# Tuning a nanobody against a copper chaperone

A leucine sits at the end of a helix, its oily side chain flanked by a charged lysine and a tiny glycine. It belongs to our target, a copper chaperone from Eubacteriales, and the binder facing it is a nanobody.

Target sequence: MKEIIMELEDLSCPVCAQKVNDALKNVAGVENVDVSFNTGRAKVKFDPDRQSQDEIKKLVEKLGYGVKSIK

Starting nanobody: QVQLQESGGGLVQAGGSLRLSCAASGNDLIISRMGWYRQAPGKERELVASITAGGRPEYADSVKGRFTISRDNAKNTVYLQMNSLKPEDTAVYYCAATVLIFPSGSGRAYPETTYWGQGTQVTVSS

This is the structural model for those sequences.
Amino acid sequence: MKEIIMELEDLSCPVCAQKVNDALKNVAGVENVDVSFNTGRAKVKFDPDRQSQDEIKKLVEKLGYGVKSIK
Amino acid sequence: QVQLQESGGGLVQAGGSLRLSCAASGNDLIISRMGWYRQAPGKERELVASITAGGRPEYADSVKGRFTISRDNAKNTVYLQMNSLKPEDTAVYYCAATVLIFPSGSGRAYPETTYWGQGTQVTVSS
């Protein structure tokens, strides 16, 4: 399992954070998601054999949020 | 299945304003983008404005500065404030919503489906 923290831009409300959380939880290979409105960060734990960091980033960008950095 | 309910169209004099609304309903919706397209008789349907879940708007050049799109994610509703209306804005306005399909068991990542409203007439008289 691999774990990343994405710093997001434009995360403007708690409902928005919840919707990002819900979208990421339904992605294949994703085990755990924590999206914090207060910090603007999304922490994602995933199976690197079934999912990639790049695809997770693309989903967040499709929802209209910038990804400033990934750690 | 997603249902889109449009409202707010009508007849208005040139220089006037209208506000369109479109509410999306359905189970477990993740709507990545909502927007408005329009189609005048004999013309192709064209983008007017769209807005992402994160609030990033996009406008056709012909409406920039006059129209404002906004979105209420809690209500799955998009609004189009149309100011300084011109006869050229006369068209049927269609709401569109792009929905993320959850890839449960599929292995395919992030498929999207776009749903359309039935349209609302906007008529701008001179």

Every structure and binding effect here is computed rather than measured. Numbering runs sequentially along each chain, not by an antibody scheme. Each variant makes one substitution in the parent, the best design so far.

## 1. G54A

The starting nanobody has no reliable pose, so the contacts of its G54, in the CDR2 loop, are unknown. Does G54A weaken the interaction?

Result: No, the predicted interaction tightens, and this variant becomes the parent. A54 makes a backbone-to-backbone hydrogen bond with target L63 and rests against target G64 and Y65. Alanine probably steadies the loop while adding a little nonpolar surface.

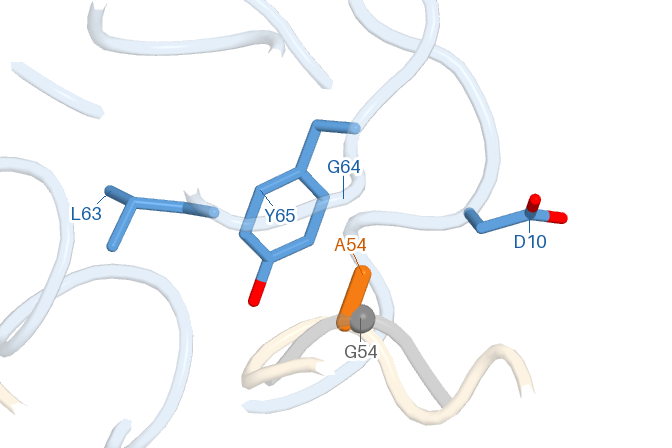
G54A, with the old residue gray, the new one orange, and target D10, L63, G64 and Y65 blue. Throughout, dashed lines are the polar contacts of just the one model drawn; the text counts only contacts that most of the models share.

## 2. S32D

Binder S32, in CDR1, grazes target K62 and L63. After S32D, does the nanobody bind more or less avidly?

Result: Far less avidly, the prediction suggests. No dependable pose remains to explain why, though a carboxylate may be costly to bury beside a leucine.

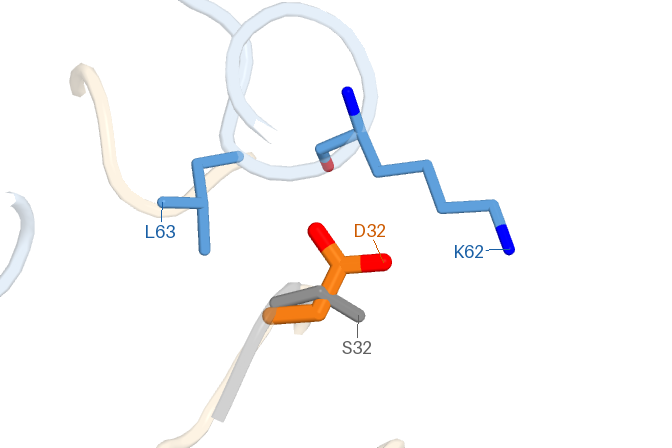
S32D laid onto the parent's pose, with target K62 and L63.

## 3. A54Y

Binder A54 lies along target L63, G64 and Y65. Does A54Y retain, exceed or fall short of the parent's binding?

Result: Predicted binding falls far short, and the nanobody can no longer be placed with confidence. The ring is probably too large for a spot where the two backbones meet.

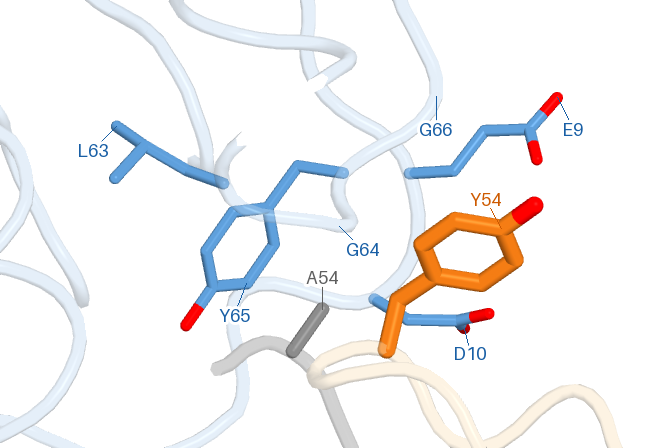
A54Y near target L63, G64 and Y65.

## 4. S32T

S32T adds a methyl group where the binder brushes target K62 and L63. Is binding up, down or flat?

Result: Flat in the prediction, so serine stays. T32 sits more firmly against both residues. Binder N76 and R108 gain hydrogen bonds to target K19 and D49, respectively, and binder L100 meets target L59, all without evident benefit.

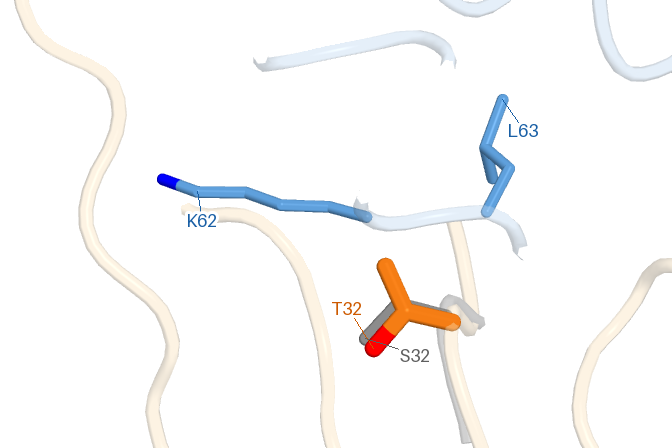
S32T beside target K62 and L63.

## 5. A53L

Binder A53, in CDR2, touches target L63, and their backbones share a hydrogen bond. Does A53L impair binding?

Result: No, it improves predicted binding and is carried forward. L53 keeps both contacts and reaches target K19, plausibly lying along the lysine's hydrocarbon stem. At target K62, binder E112 gains packing while binder Y110 loses a backbone hydrogen bond.

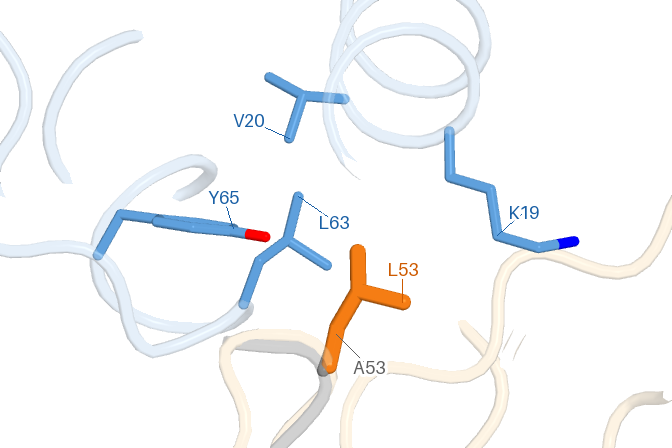
A53L among target K19, V20, L63 and Y65.

## 6. R56Y

Binder R56, in CDR2, forms salt bridges with target E9 and D10, and leans on target G64 while hydrogen-bonding to its backbone. Does R56Y sacrifice binding strength?

Result: Yes, modelled strength drops, so arginine stays. Y56 touches target G64 and hydrogen-bonds to D10, but both salt bridges vanish. This acidic patch appears to favor a positive partner.

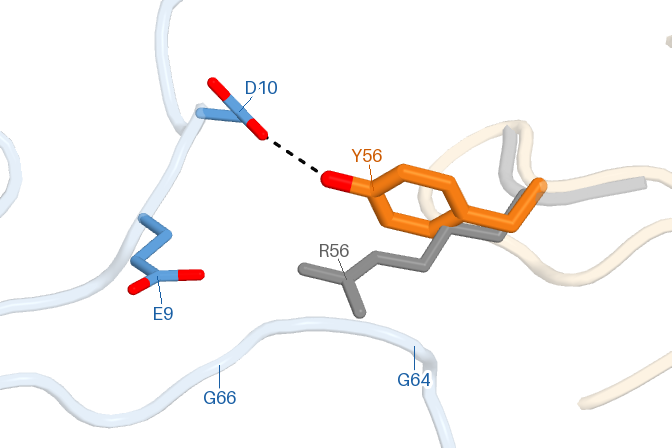
R56Y with target E9, D10, G64 and G66.

## 7. L100D

Binder L100, in CDR3, rests on target L59. Does L100D weaken the interaction?

Result: Yes, the computed interaction is much weaker. D100 forms a salt bridge with target K62, but binder R56, F102 and Y110 lose contacts with target E9, A23 and L59, respectively. A charge beside this hydrophobic surface seems to disturb the wider interface.

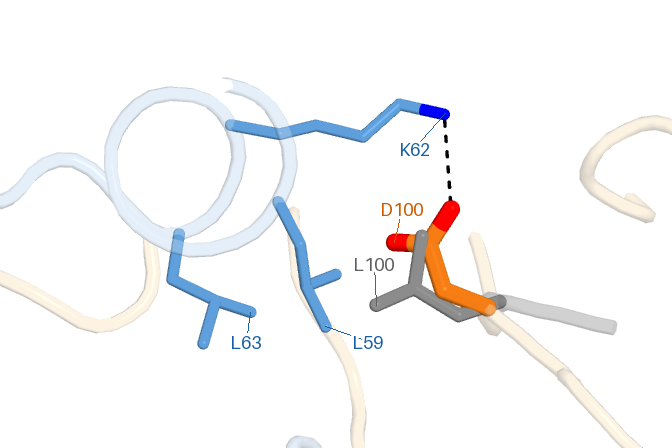
L100D facing target L59, K62 and L63.

## 8. R108Y

Binder R108, in CDR3, hydrogen-bonds to the backbone of target D49 and lies against target R50. After R108Y, is binding more or less avid?

Result: Apparently neither; predicted binding looks unchanged, and the parent stands. Y108 trades the hydrogen bond for packing across target R50, Q51 and E55, perhaps an even exchange.

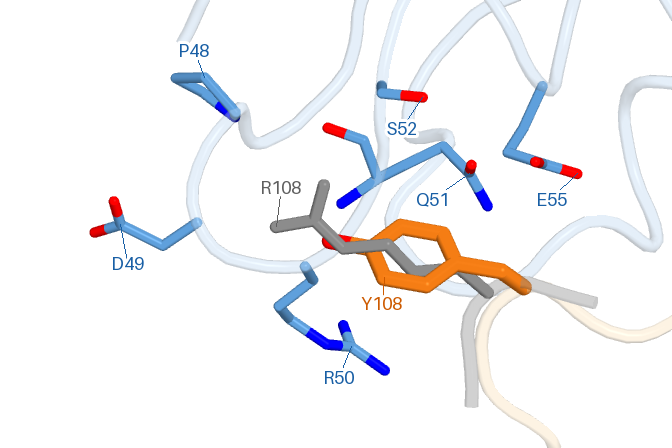
R108Y near target D49, R50, Q51 and E55.

## 9. S32E

S32E puts a longer, acidic side chain where the binder skims target K62 and L63. Does it match, exceed or fall short of the parent?

Result: It falls short in predicted binding. E32 contacts both residues and forms a salt bridge with the lysine, which may not repay the cost of taking its charge out of water.

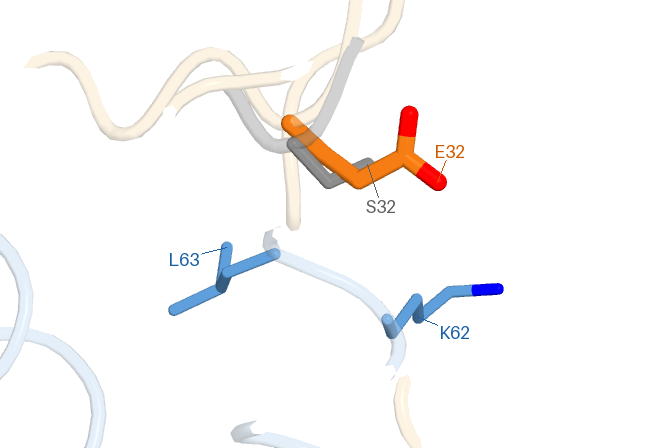
S32E beside target K62 and L63.

## 10. G105F

Binder G105, in CDR3, makes only glancing contact with target A28 and R50. With G105F, is binding up, down or flat?

Result: Flat, as modelled, so glycine stays. F105 merely brushes target A28, suggesting the ring finds no pocket.

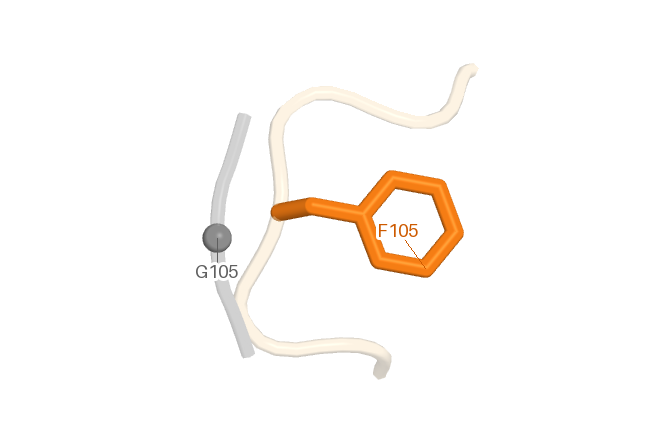
G105F, with no target residue close enough to draw.

## 11. G105R

G105R replaces the same glycine, near target A28 and R50, with a long positive side chain. Does it impair binding?

Result: No, predicted binding is left intact, and the parent is kept. The backbone of R105 hydrogen-bonds to target R50, while binder F102 loses contact with target V27. Side-chain identity seems to matter little here.

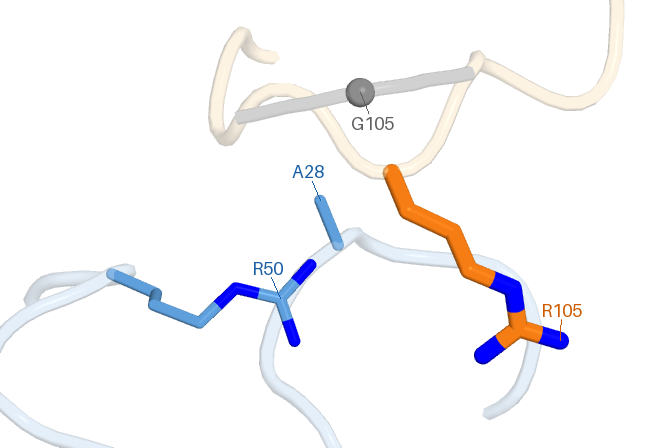
G105R with target A28 and R50.

## 12. R108P

R108P swaps the binder arginine that contacts target D49 and R50 for a rigid proline. Does that sacrifice strength?

Result: No, computed strength is preserved, though without a gain to carry forward. P108 only grazes target Q51 and E55, so the arginine's contacts look dispensable.

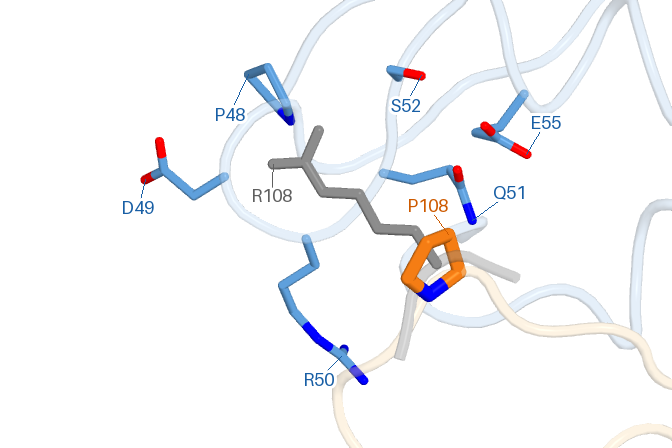
R108P near target D49, R50, Q51 and E55.

## 13. R108T

R108T puts a short, branched residue where the binder reaches target D49 and R50. Does it weaken the interaction?

Result: No, the predicted interaction is essentially unaffected, and the parent remains. T108 settles against target E55, another sign that this position needs no particular partner.

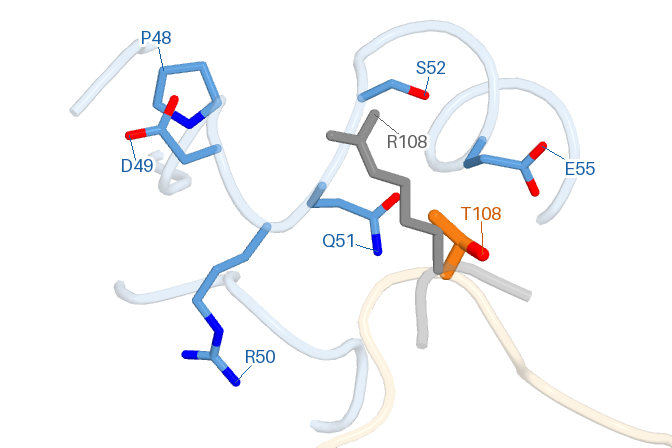
R108T near target D49, R50, Q51 and E55.

## 14. R108Q

R108Q keeps the binder side chain beside target D49 and R50 polar but removes its charge. Is binding more or less avid?

Result: Neither, by prediction, so arginine stays. Q108 skims target Q51, and binder framework residue N73 loses its packing against target K19, seemingly at little cost.

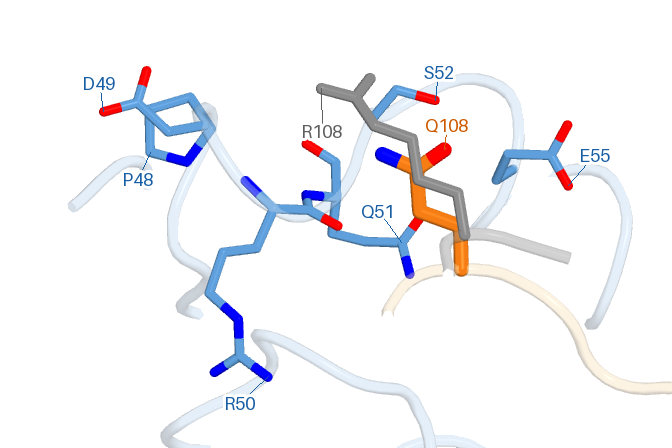
R108Q near target D49, R50, Q51 and E55.

## 15. P111T

Binder P111, in CDR3, has no lasting contact with the target. Does P111T retain, exceed or fall short of the parent's binding?

Result: It far exceeds it in the prediction and becomes the parent. T111 has no lasting contact either, but its loop now engages target R50, through backbone hydrogen bonds from binder S104 and G107 and packing from S106. Binder N73 and E112 lose packing against target K19 and K62, respectively. Removing proline's constraint may let CDR3 adopt a better-fitting shape.

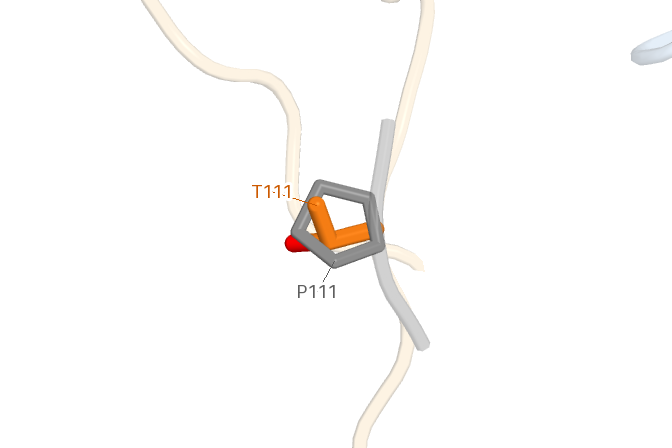
P111T, with no target residue close enough to draw.

## 16. A54W

Binder A54 shares a backbone hydrogen bond with target L63 and nestles against G64 and Y65. With A54W, is binding up, down or flat?

Result: Sharply down, as computed. W54 reaches target C16 and V20 too, but the hydrogen bond disappears, and binder I30 and R56 lose packing against target D22 and G64, respectively. As with tyrosine, bulk probably pries the backbones apart.

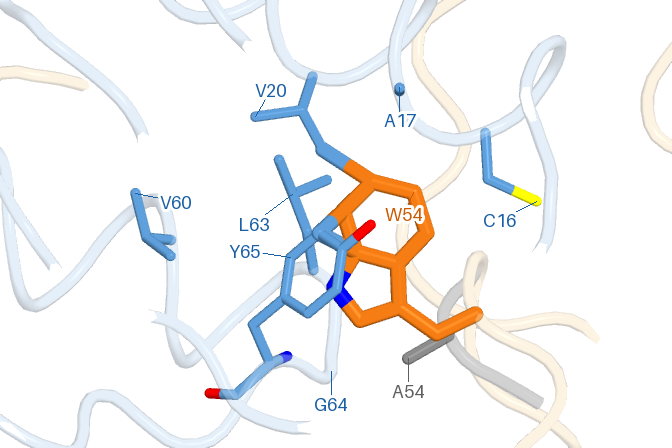
A54W among target C16, V20, L63, G64 and Y65.

## 17. S32T

In the current parent, binder S32 rests against target K62. Does S32T impair binding in this setting?

Result: Yes, predicted binding is impaired. T32 contacts target L63 instead. Despite some new packing elsewhere, binder F102 leaves target L59, and binder S104 and S106 lose contacts with target R50. The once-neutral methyl group may conflict with the way CDR3 now sits.

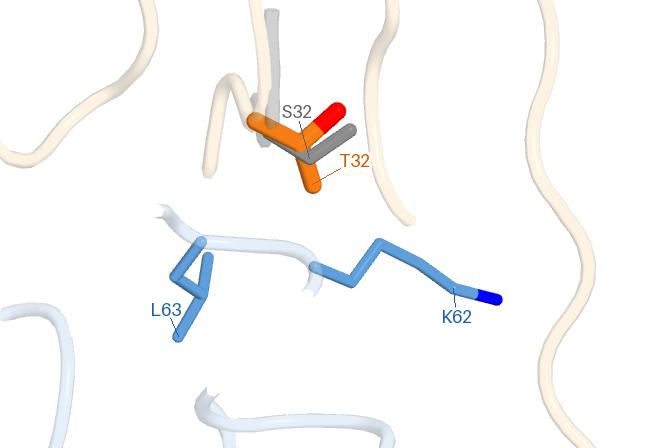
S32T with target K62 and L63.

## 18. R108H

Binder R108 now only brushes target Q51 and E55. Does R108H sacrifice binding strength?

Result: No, expected strength is preserved, and the parent is unchanged. H108 makes the same faint contacts, consistent with a peripheral position, while binder N73 regains packing against target K19.

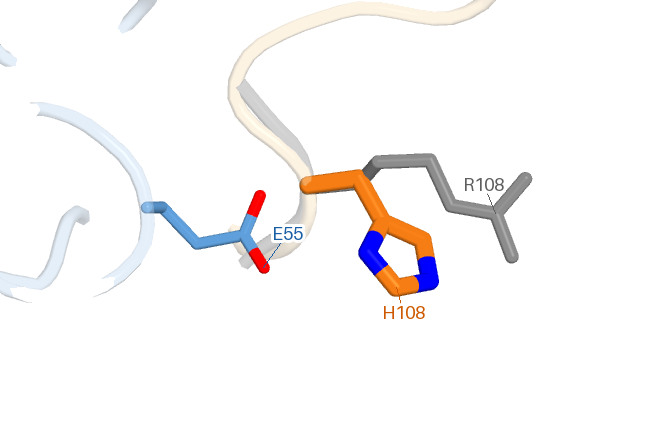
R108H beside target E55.

## 19. L100R

Binder L100 now lightly touches target L59, K62 and L63. Does L100R weaken the interaction?

Result: Yes, the predicted interaction weakens greatly, and no reliable pose emerges. Both charges fare badly here, suggesting a need for a nonpolar residue.

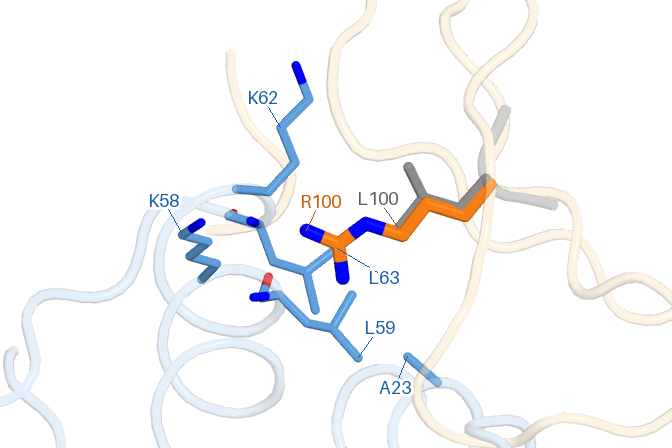
L100R laid onto the parent's pose, with target K58, L59, K62 and L63.

## What this target wants

The best design combines A53L, G54A and P111T. It has a confidently modelled interface and is predicted to bind far better than the starting nanobody.

Final sequence: QVQLQESGGGLVQAGGSLRLSCAASGNDLIISRMGWYRQAPGKERELVASITLAGRPEYADSVKGRFTISRDNAKNTVYLQMNSLKPEDTAVYYCAATVLIFPSGSGRAYTETTYWGQGTQVTVSS

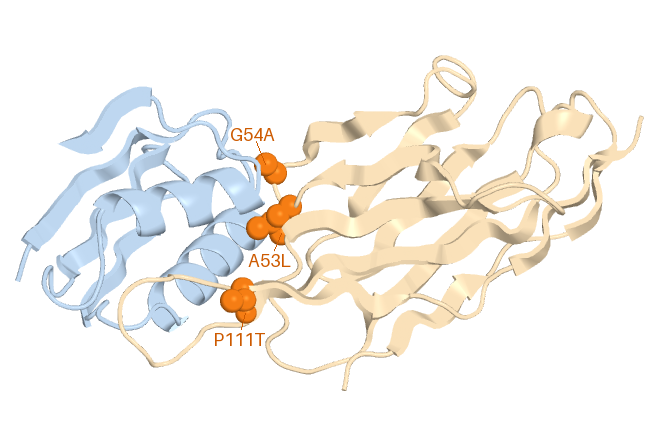
The final complex, with the target pale blue, the binder pale orange and the substituted side chains as orange spheres.

The predictions favor a CDR2 that pairs with the backbone of target L63. That calls for a small alanine at binder position 54, a larger hydrophobic residue at 53, and a positive arginine at 56 facing target E9 and D10.

In CDR3, they favor leucine at 100 and threonine over proline at 111, with the loop's backbone engaging target R50. In the final model, binder F102 covers target A23, N26, V27 and L59, binder Y110 lies on target L59 and K62, and binder E112 forms a salt bridge with that lysine, although these three positions are untested.

The predictions argue against bulky rings at binder position 54, either charge at 100, and acids at 32, where serine is the safest choice tried. Binder positions 105 and 108 accept every substitution tried and reward none.